# Reading an antibody interface on a GIY-YIG protein

An aspartate sits in a loop of the target, a GIY-YIG domain-containing protein, ringed by positive side chains from an antibody Fv. This tutorial examines that loop and its surroundings through mutants of the antibody. Every structure and every effect on binding here comes from a computational prediction, with nothing measured.

Target sequence: MTAAVYMLRCADGSYYVGSTSAEDRERRLLEHQSGAYRGYTYSRRPVELVWSEEFDRLTDAYAAEHQIKGWSRAKKEALIRGDWAAIRELAKRR

Starting antibody: VH: QVQLQQSGPRLVRPSQTLSLTCAISGDSISFTNAKWSWIRQSPSRGLEWLGRTTFKIFWYNYYAVSVKSRITVNPDTSRNQFTLQLNSVTPEDTALYYCARGIRYSFYKKMFHYWGQGTLVTVSS VL: QSALTQPASVSGSPGQSITISCTGTSSDDVDIDSVSWYQQHPDKAPKVLLYDVSKRASGVSSRFSGSKSGNTASLTISGLQAEDQADYHCSSRTSDALDVFGGGTKLTVL

The two are predicted to dock like this:
């Protein structure tokens, strides 16, 4: 089963990273927007999908989600613009 | 146009490591929809997919069960190429080896639309 | 042993239609909805004909069509021509996100 990792920009400017089956991604976004999901994004609505990627295995998606959640704001913003050189450089600075 | 150019030895002794290189032109190896694959062909087995490497956030490797304990597929972003290493070869590994670019066009679907020229590798004493 | 079974050979005369089958075996969950087909002439690399069961790759003649029924995908070549003589391979994906090829089918044009 193919999975997706996604990143939302919240109303307060913070970023939320989650994962779902790839076919459920659109429905999951609607749950965040509507307040059906009572977690981090509930009080930070509206949210905007700013990045997403599909993975061949659910376990690969979970690992990627875990890694990206721990990234700095600068690395997350570099990911949104697709700047892998910046991501590598920012990783050196720690 | 994307082109895949293979290189590597054509004769390998039993128990040694088979190493092949696939150089890519016309595309970046870091293109996120590309699946960089190795496939081999022999009269007795036909086409046999061996494994791939794909860049998403990290490099992800997938290997056929039959060779999983012996295979490594490595990307080299600085040279825009990827390699096959197959350890502990036997004469059964004698085959025509291809590199290929697969592309994901939907969640569960892909095709191999660019292939290297093929390298016939003989494993023999 | 392949998770996809093809007949070893098929033959037909010019102008006829022929069909090559590709059947998933029970040893792996093969996704028949993702079957692709490749044509291979002697001493050449395979060339993609169809993907997603029935979609033609760019530049492929409409004489090549694909279908599925149950756990079997089929390649049909209509208006058979001498240059269609080649090996034909099906490929798909397992539930573990691995790729597999069928054993291949040699098409002879009589």
């Amino acid at each position: 089963m193919t999975a997706a990792v996604y990143m939302l920009r919240c109303a307060d400017g913070s970023y939320y990273v989650g994962s779902t089956s790839a076919e459920d991604r659109e429905r999951r976004l609607l749950e965040h927007q509507s307040g059906a999901y009572r977690g981090y994004t509930y009080s930070r609505r509206p949210v905007e999908l700013v990045w997403s990627e599909e993975f061949d295995r659910l376990t690969d998606a979970y690992a990627a989600e875990h890694q990206i959640k721990g990234w700095s704001r600068a690395k997350k913003e570099a990911l949104i613009r697709g700047d892998w050189a910046a991501i590598r450089e920012l990783a050196k600075r720690r | 146009q994307v082109q895949l150019q293979q290189s590597g030895p054509r004769l390998v002794r039993p128990s040694q490591t088979l190493s092949l290189t696939c150089a890519i032109s016309g595309d970046s190896i870091s293109f996120t929809n590309a699946k960089w694959s190795w496939i081999r062909q022999s009269p007795s087995r036909g086409l046999e997919w061996l494994g791939r490497t794909t860049f998403k956030i990290f490099w992800y490797n997938y290997y056929a069960v039959s060779v999983k304990s012996r295979i490594t597929v490595n990307p080299d972003t600085s040279r825009n190429q990827f390699t096959l290493q197959l350890n502990s070869v036997t004469p059964e590994d004698t085959a025509l080896y291809y590199c290929a670019r697969g592309i994901r066009y939907s969640f569960y679907k892909k095709m191999f639309h660019y292939w290297g020229q093929g390298t016939l590798v003989t494993v023999s004493s | 042993q392949s998770a996809l079974t093809q007949p070893a050979s098929v033959s037909g005369s010019p102008g006829q239609s022929i069909t090559i089958s590709c059947t998933g075996t029970s040893s792996d969950d093969v996704d028949i909805d993702s079957v692709s087909w490749y044509q291979q002439h002697p001493d050449k690399a395979p060339k993609v004909l169809l993907y997603d069961v029935s979609k033609r790759a760019s530049g492929v003649s409409s004489r090549f069509s694909g279908s599925k029924s149950g756990n079997t995908a089929s390649l049909t070549i209509s208006g058979l021509q001498a240059e269609d003589q080649a090996d034909y391979h099906c490929s798909s994906r397992t539930s573990d996100a691995l790729d597999v090829f069928g054993g291949g089918t040699k098409l002879t044009v009589l």

Numbering runs sequentially along each chain and follows no antibody scheme. Each mutant is compared with the parent, meaning the best design so far.

## Around target Thr2, Asp56 and Trp84

Heavy-chain Phe107, in CDR-H3, rests against target Thr2, Ala22 and Glu54. Is the antibody with F107N predicted to bind more weakly or more strongly?

Result: Neither, so the parent stays. Asn107 makes no lasting contact with the target, which suggests that the ring's packing adds little in this design.

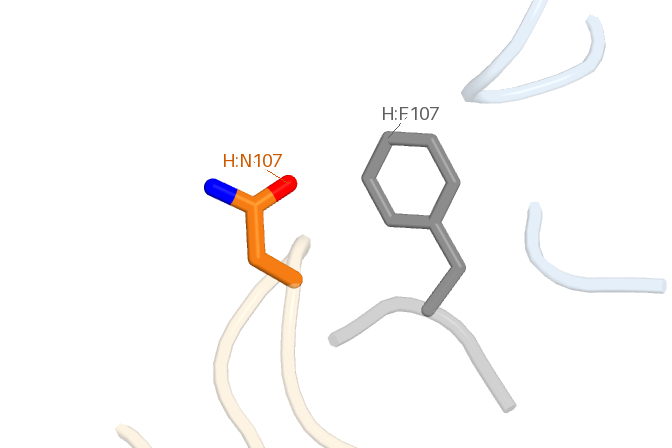
Heavy-chain F107N is shown with the old binder laid onto the new pose, the old side chain gray and the new one orange, while target residues, blue in close-ups, lie too far away to appear. Only one of the repeated predictions is pictured each time, with dashes for its possible hydrogen bonds; the text follows the consensus of the predictions, so the two can differ.

Heavy-chain Tyr60 lies against target Phe55 and Asp60, heavy-chain Tyr108 has no stable partner, and light-chain Ala97 touches target Asp56. Does predicted binding drop with heavy-chain Y60Q and Y108V plus light-chain A97R?

Result: Yes, it drops, and the swaps are set aside. The mutant has no reliable pose to inspect. Glutamine may pack poorly on target Phe55, or arginine may crowd the loop, but their effects cannot be separated.

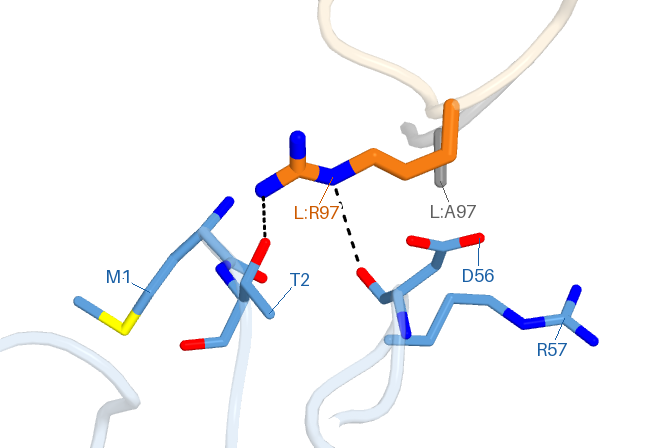
Light-chain A97R appears with target Met1, Thr2, Asp56 and Arg57.

In the heavy chain, Lys35 forms a salt bridge with target Asp56, Phe55 leans on target Trp84, and Tyr108 makes no regular contact. Would you class K35E, F55Y and Y108F together as affinity-enhancing, affinity-reducing or neutral?

Result: Affinity-reducing, by prediction, so the parent stands. The complex cannot be modelled with confidence. Putting a negative charge beside target Asp56 is a plausible cause, although the other swaps may contribute.

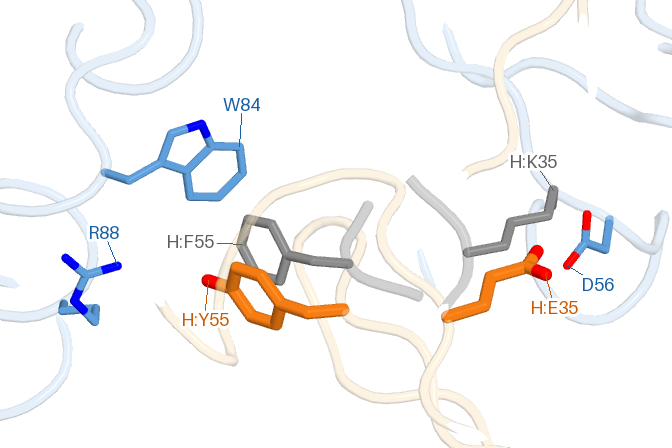
Heavy-chain K35E and F55Y appear with target Asp56, Trp84 and Arg88.

Heavy-chain Phe55 meets target Trp84, while heavy-chain Arg104 pairs with target Asp56 and light-chain Ala97 nestles against that same aspartate. How would you rate heavy-chain F55P and R104E with light-chain A97L?

Result: Very harmful to predicted binding, most likely, and none is kept. No dependable pose emerges. Proline removes an aromatic ring and restricts the backbone, glutamate may repel the aspartate, and leucine adds bulk, so there are several suspects.

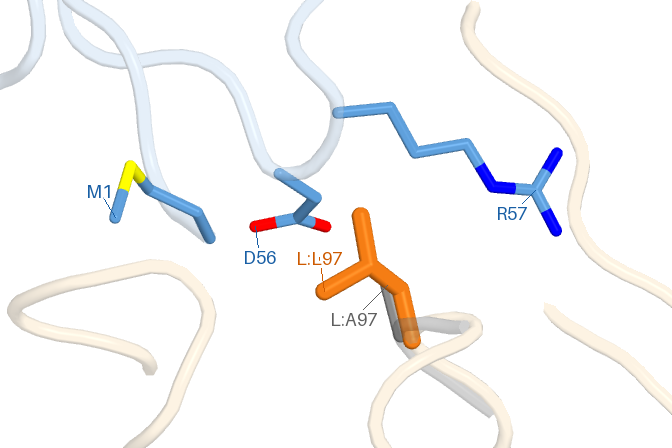
Light-chain A97L, laid onto the earlier design's pose, appears with target Met1, Asp56 and Arg57.

Heavy-chain F55L changes only the CDR-H2 ring that sits on target Trp84. What does it do to binding?

Result: It weakens predicted binding and is dropped. The antibody's placement becomes uncertain. Leucine is still hydrophobic, so the tryptophan probably favors the size or flat shape of a phenyl ring.

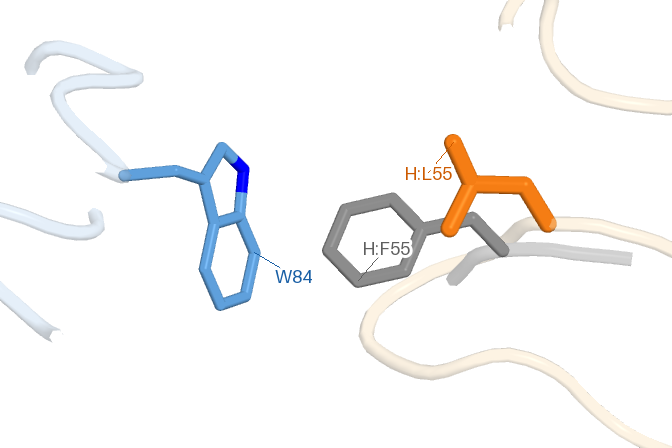
Heavy-chain F55L is shown beside target Trp84.

## Target Phe55 and its acidic neighbours

Heavy-chain Tyr60, also in CDR-H2, covers target Phe55 and Asp60. Is the Y60I mutant better, worse or the same as the parent?

Result: Far better in predicted binding, and it becomes the parent. Ile60 keeps the same partners. Nearby, heavy-chain Ile57 gains target Ala64, and heavy-chain Phe58 moves from target Gln67 to Ala63 and Ala64. A compact, nonpolar side chain seems to let the loop settle more snugly against this helix.

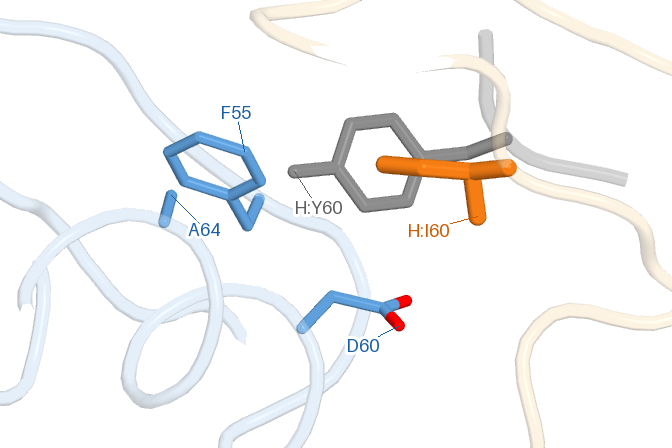
Heavy-chain Y60I appears with target Phe55, Asp60 and Ala64.

Heavy-chain Lys56 lies along target Glu53 and Phe55 and hydrogen-bonds to the backbone of target Glu54. Is binding expected to be weaker or stronger with K56R?

Result: Neither, and lysine stays. Arginine keeps those contacts and adds a salt bridge to target Glu53, while heavy-chain Lys35 regains its bridge to target Asp56. Either long, positive side chain appears to suit this strand.

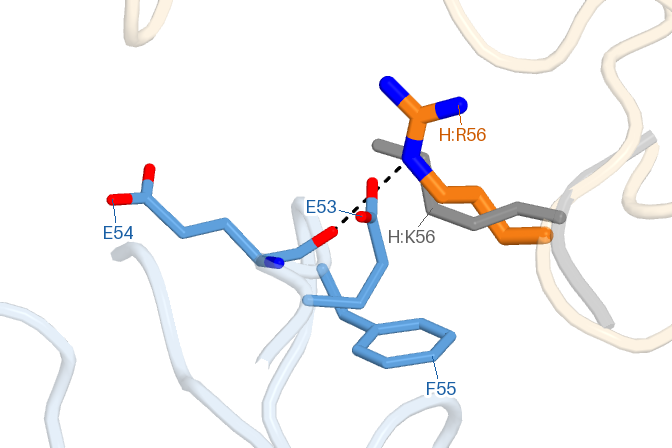
Heavy-chain K56R is shown along target Glu53, Glu54 and Phe55.

Heavy-chain Arg104, in CDR-H3, presses on target Asp56 and forms a salt bridge with it. Does modelled binding drop with R104K?

Result: No, it holds steady, and the parent is unchanged. Lysine preserves the bridge without the packing, so arginine's broader tip seems unnecessary.

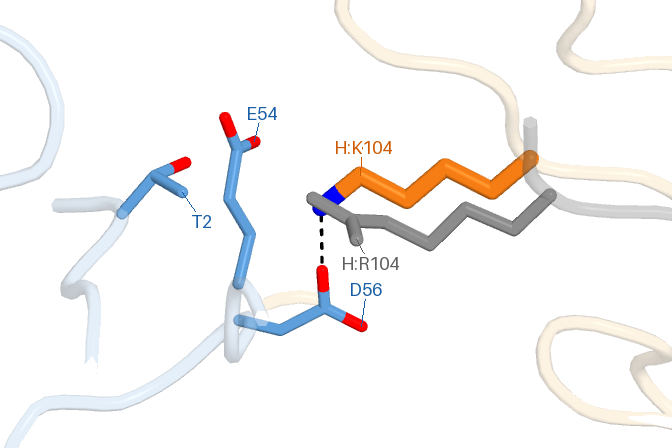
Heavy-chain R104K appears with target Thr2, Glu54 and Asp56.

Heavy-chain Asn33 grazes target Glu53, and heavy-chain Ile60 contacts target Phe55 and Asp60. Heavy-chain Ile57 fills a pocket of target Trp51, Phe55, Ala64, Ile68, Trp71 and Trp84. Is the mutant with N33K, I57S and I60N affinity-enhancing, affinity-reducing or neutral?

Result: Sharply affinity-reducing in the prediction, so it is discarded. There is no trustworthy pose. Trading both isoleucines for polar residues probably costs hydrophobic packing, though no one swap can be blamed.

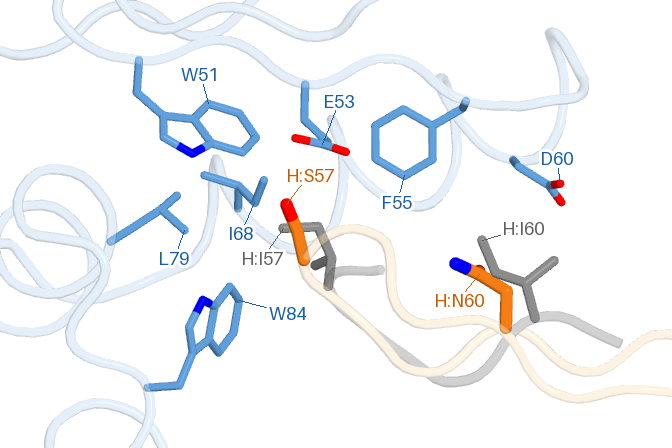
Heavy-chain I57S and I60N appear among target Trp51, Phe55, Asp60, Ile68, Leu79 and Trp84.

Heavy-chain Phe58 covers target Ala63 and Ala64, heavy-chain Ile60 meets target Phe55 and Asp60, and light-chain Asp96 hydrogen-bonds through its backbone to target Arg57. How do you rate heavy-chain F58E and I60F with light-chain D96W?

Result: Most likely very harmful to computed binding, so the parent remains. The docking is too uncertain to read. A charge facing the alanines, a ring back at position 60 or the bulky tryptophan could each disturb the fit.

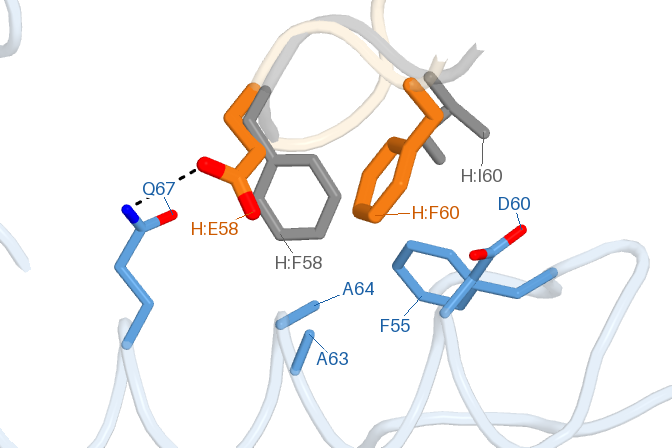
Heavy-chain I60F and F58E appear with target Phe55, Asp60, Ala63, Ala64 and Gln67.

Heavy-chain I60H puts histidine where isoleucine touches target Phe55 and Asp60. Is this mutant better, worse or the same?

Result: Far worse for predicted binding, and isoleucine stays. Histidine touches the same residues and even adds a hydrogen bond to target Asp60. The contacts alone do not explain the loss, but burying a polar ring may cost more than that bond repays.

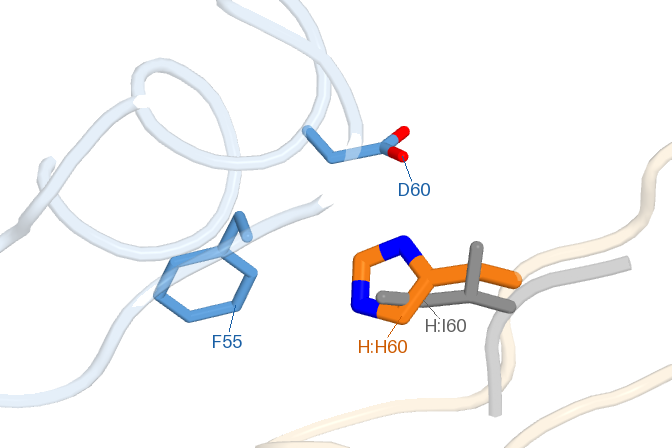
Heavy-chain I60H is shown against target Phe55 and Asp60.

In the heavy chain, Ala34 and Lys109 have no persistent target contact, while Ile60 sits on target Phe55 and Asp60. Do A34L, I60Y and K109R together make binding weaker or stronger?

Result: Much weaker, as modelled, and none carries forward. Leu34 and Arg109 remain unengaged, while Tyr60 keeps the packing and hydrogen-bonds to the backbone of target Asp60. Heavy-chain Ile57 loses target Ala64, and heavy-chain Phe58 leaves target Ala63 for Gln67 and Trp71. This largely reverses the shift seen with Y60I alone, making tyrosine the likely cause.

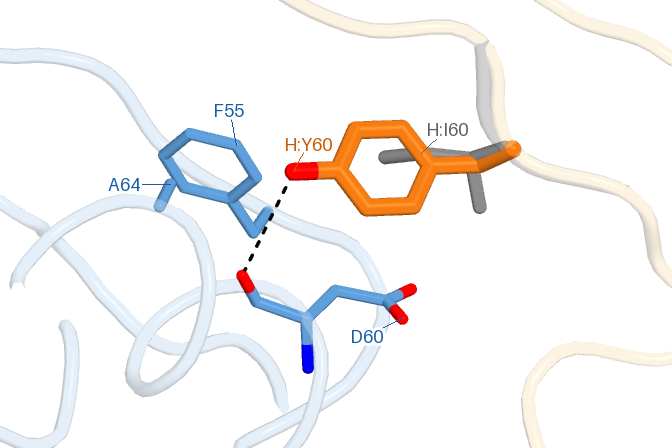
Heavy-chain I60Y appears with target Phe55, Asp60 and Ala64.

## Target Asp56, Glu53 and the nearby tryptophan

Heavy-chain R104G removes the side chain that lies against target Asp56 and pairs with its charge. Does predicted binding drop?

Result: No, it holds steady, and the parent keeps arginine. Glycine has no stable target contact, so this salt bridge looks dispensable, perhaps because heavy-chain Arg52 also pairs with the aspartate.

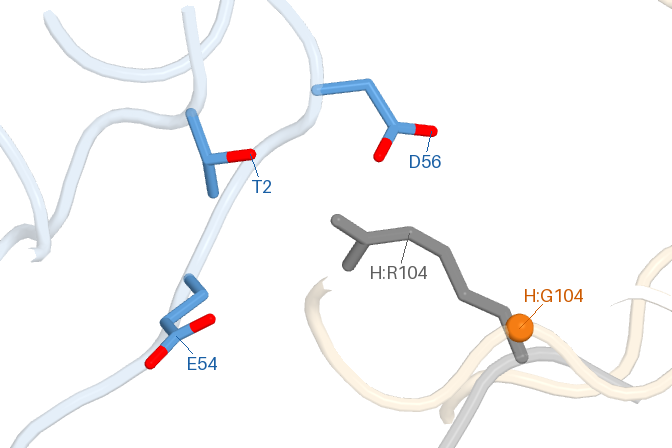
Heavy-chain R104G appears with target Thr2, Glu54 and Asp56.

Heavy-chain Thr32, in CDR-H1, only brushes target Glu53 and Trp84. Would you call T32R affinity-enhancing, affinity-reducing or neutral?

Result: Neutral, by prediction, and it is not kept. Arginine forms a salt bridge with target Glu53, while heavy-chain Ile57 loses touch with target Trp71. These changes may cancel, or each may matter little.

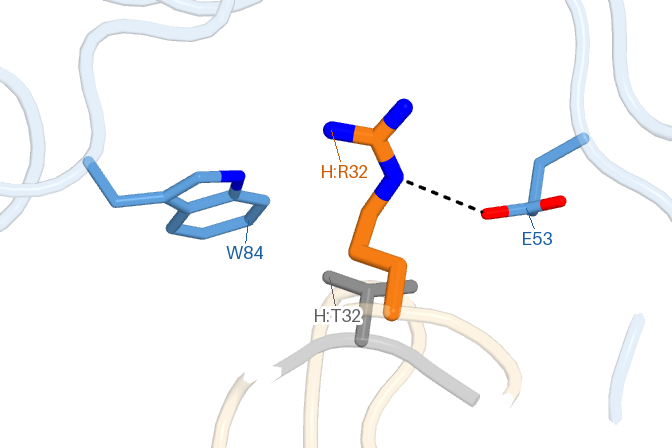
Heavy-chain T32R is shown near target Glu53 and Trp84.

Heavy-chain F55A leaves a methyl group where a ring meets target Trp84. What does that do to binding?

Result: It greatly weakens predicted binding, so phenylalanine stays. Alanine no longer holds the tryptophan, and a new contact between heavy-chain Phe58 and target Gln67 does not compensate. As with leucine, the missing aromatic surface is the likely reason.

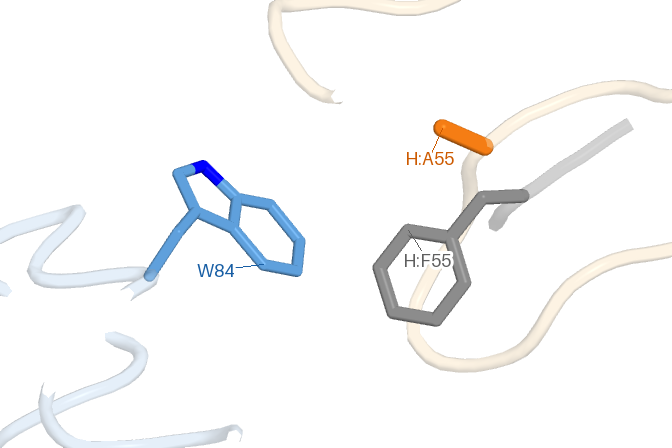
Heavy-chain F55A is shown with target Trp84.

## CDR-H3 and target Glu54

Heavy-chain Lys110 has no settled contact with the target. Is the K110Y mutant better, worse or the same as the parent?

Result: Better in computed binding, and it becomes the parent. Tyr110 only skims target Glu54. Elsewhere in the heavy chain, Arg104 now rests on that glutamate, Tyr108 reaches target Thr2, and Lys35 bridges to target Asp56. The benefit may be indirect, with tyrosine helping to position CDR-H3.

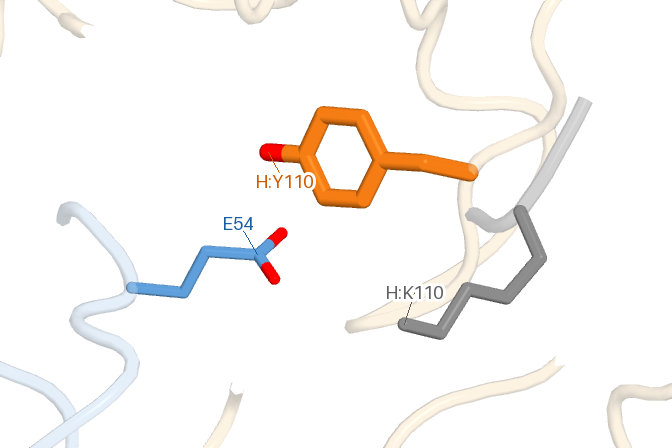
Heavy-chain K110Y appears near target Glu54, with the old binder laid onto the new pose.

Heavy-chain Phe31 and Gly102 lack regular target partners, while heavy-chain Tyr108 touches target Thr2 and hydrogen-bonds through its backbone to target Glu54. Is binding weaker or stronger with F31N, G102A and Y108G?

Result: Stronger, as predicted, and all three swaps join the parent. Asn31 and Ala102 make no lasting contact, and Gly108 keeps the backbone bond. Heavy-chain Phe107 gains target Thr2 and Ala4, although heavy-chain Arg104 approaches the like charge of target Arg25. Removing the tyrosine ring may give its neighbour room, but the credit belongs to the set.

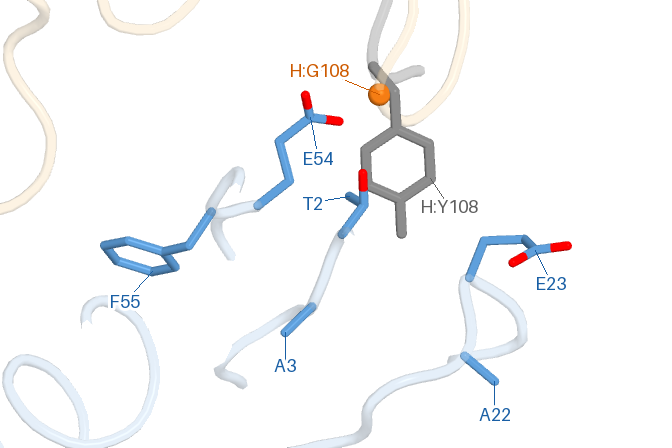
Heavy-chain Y108G appears with target Thr2, Ala3, Ala22, Glu23, Glu54 and Phe55.

Heavy-chain Ile57 now sits among target Trp51, Ile68, Trp71, Leu79 and Trp84. Heavy-chain Phe107 spans target Thr2, Ala4, Ala22, Glu23 and Glu54, and the backbone of heavy-chain Gly108 bonds to target Glu54. How would you rate I57L, F107Y and G108D together?

Result: Harmful to predicted binding, most likely, so the parent stands. Leu57 loses target Trp51 and picks up Ala64 and Gln67, while Tyr107 retains only target Ala22 and Glu54. Asp108 touches target Thr2 but gives up the backbone bond. Target Glu54 also loses its packing with heavy-chain Arg104 and its hydrogen bond with heavy-chain Tyr110. Repulsion near that glutamate and a changed pocket fit are both plausible causes.

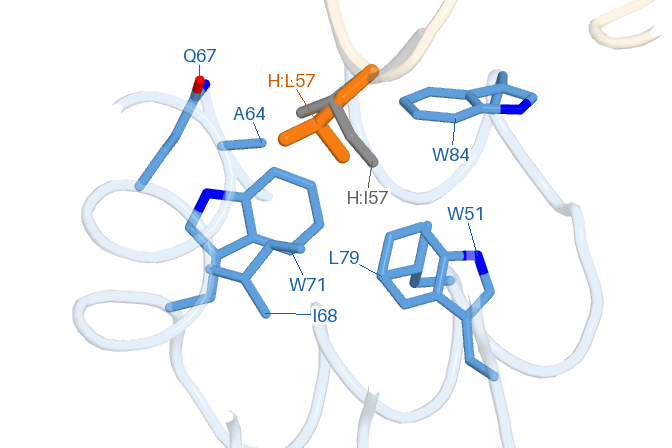
Heavy-chain I57L appears among target Trp51, Ala64, Gln67, Ile68, Trp71, Leu79 and Trp84.

## The whole interface

The best design of the series carries heavy-chain F31N, Y60I, G102A, Y108G and K110Y, with the light chain unchanged. Its interface is modelled with confidence, and its predicted binding is far better than that of the starting antibody.

Final antibody: VH: QVQLQQSGPRLVRPSQTLSLTCAISGDSISNTNAKWSWIRQSPSRGLEWLGRTTFKIFWINYYAVSVKSRITVNPDTSRNQFTLQLNSVTPEDTALYYCARAIRYSFGKYMFHYWGQGTLVTVSS VL: QSALTQPASVSGSPGQSITISCTGTSSDDVDIDSVSWYQQHPDKAPKVLLYDVSKRASGVSSRFSGSKSGNTASLTISGLQAEDQADYHCSSRTSDALDVFGGGTKLTVL

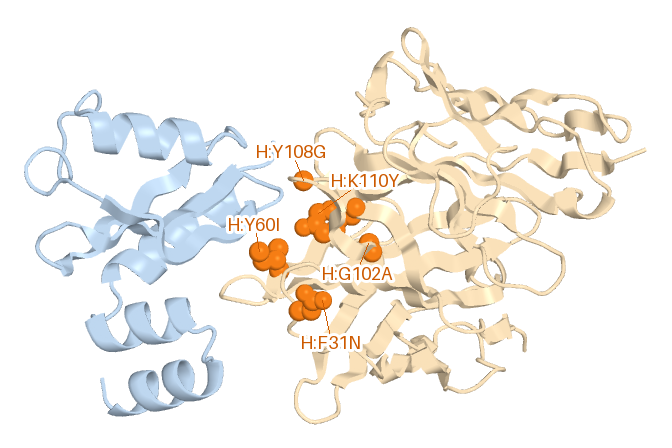
The whole final complex shows the target in pale blue and the binder in pale orange, with side chains that differ from the start as orange spheres.

The predictions favor a hydrophobic CDR-H2. The clearest preferences are heavy-chain Phe55 on target Trp84, where leucine and alanine fall short, and heavy-chain Ile60 on target Phe55 and Asp60, where tyrosine and histidine fare far worse. Heavy-chain Ile57 fills the tryptophan-lined pocket and heavy-chain Phe58 covers the helix alanines, though the swaps at those positions come only in combinations.

Around this core, the favored design meets the target's acids with positive charges and hydrogen bonds. Heavy-chain Lys35 and Arg52 and light-chain Arg93 pair with target Asp56, and either lysine or arginine at heavy-chain position 56 suits target Glu53. Heavy-chain Tyr110 and the backbone of heavy-chain Gly108 engage target Glu54, while heavy-chain positions 32, 104 and 107 tolerate the single swaps made in earlier parents.

The predictions argue against polar residues in the hydrophobic core and, more tentatively, against acidic residues facing target Glu54 or Asp56. They favor a close nonpolar fit over simply adding another salt bridge or hydrogen bond.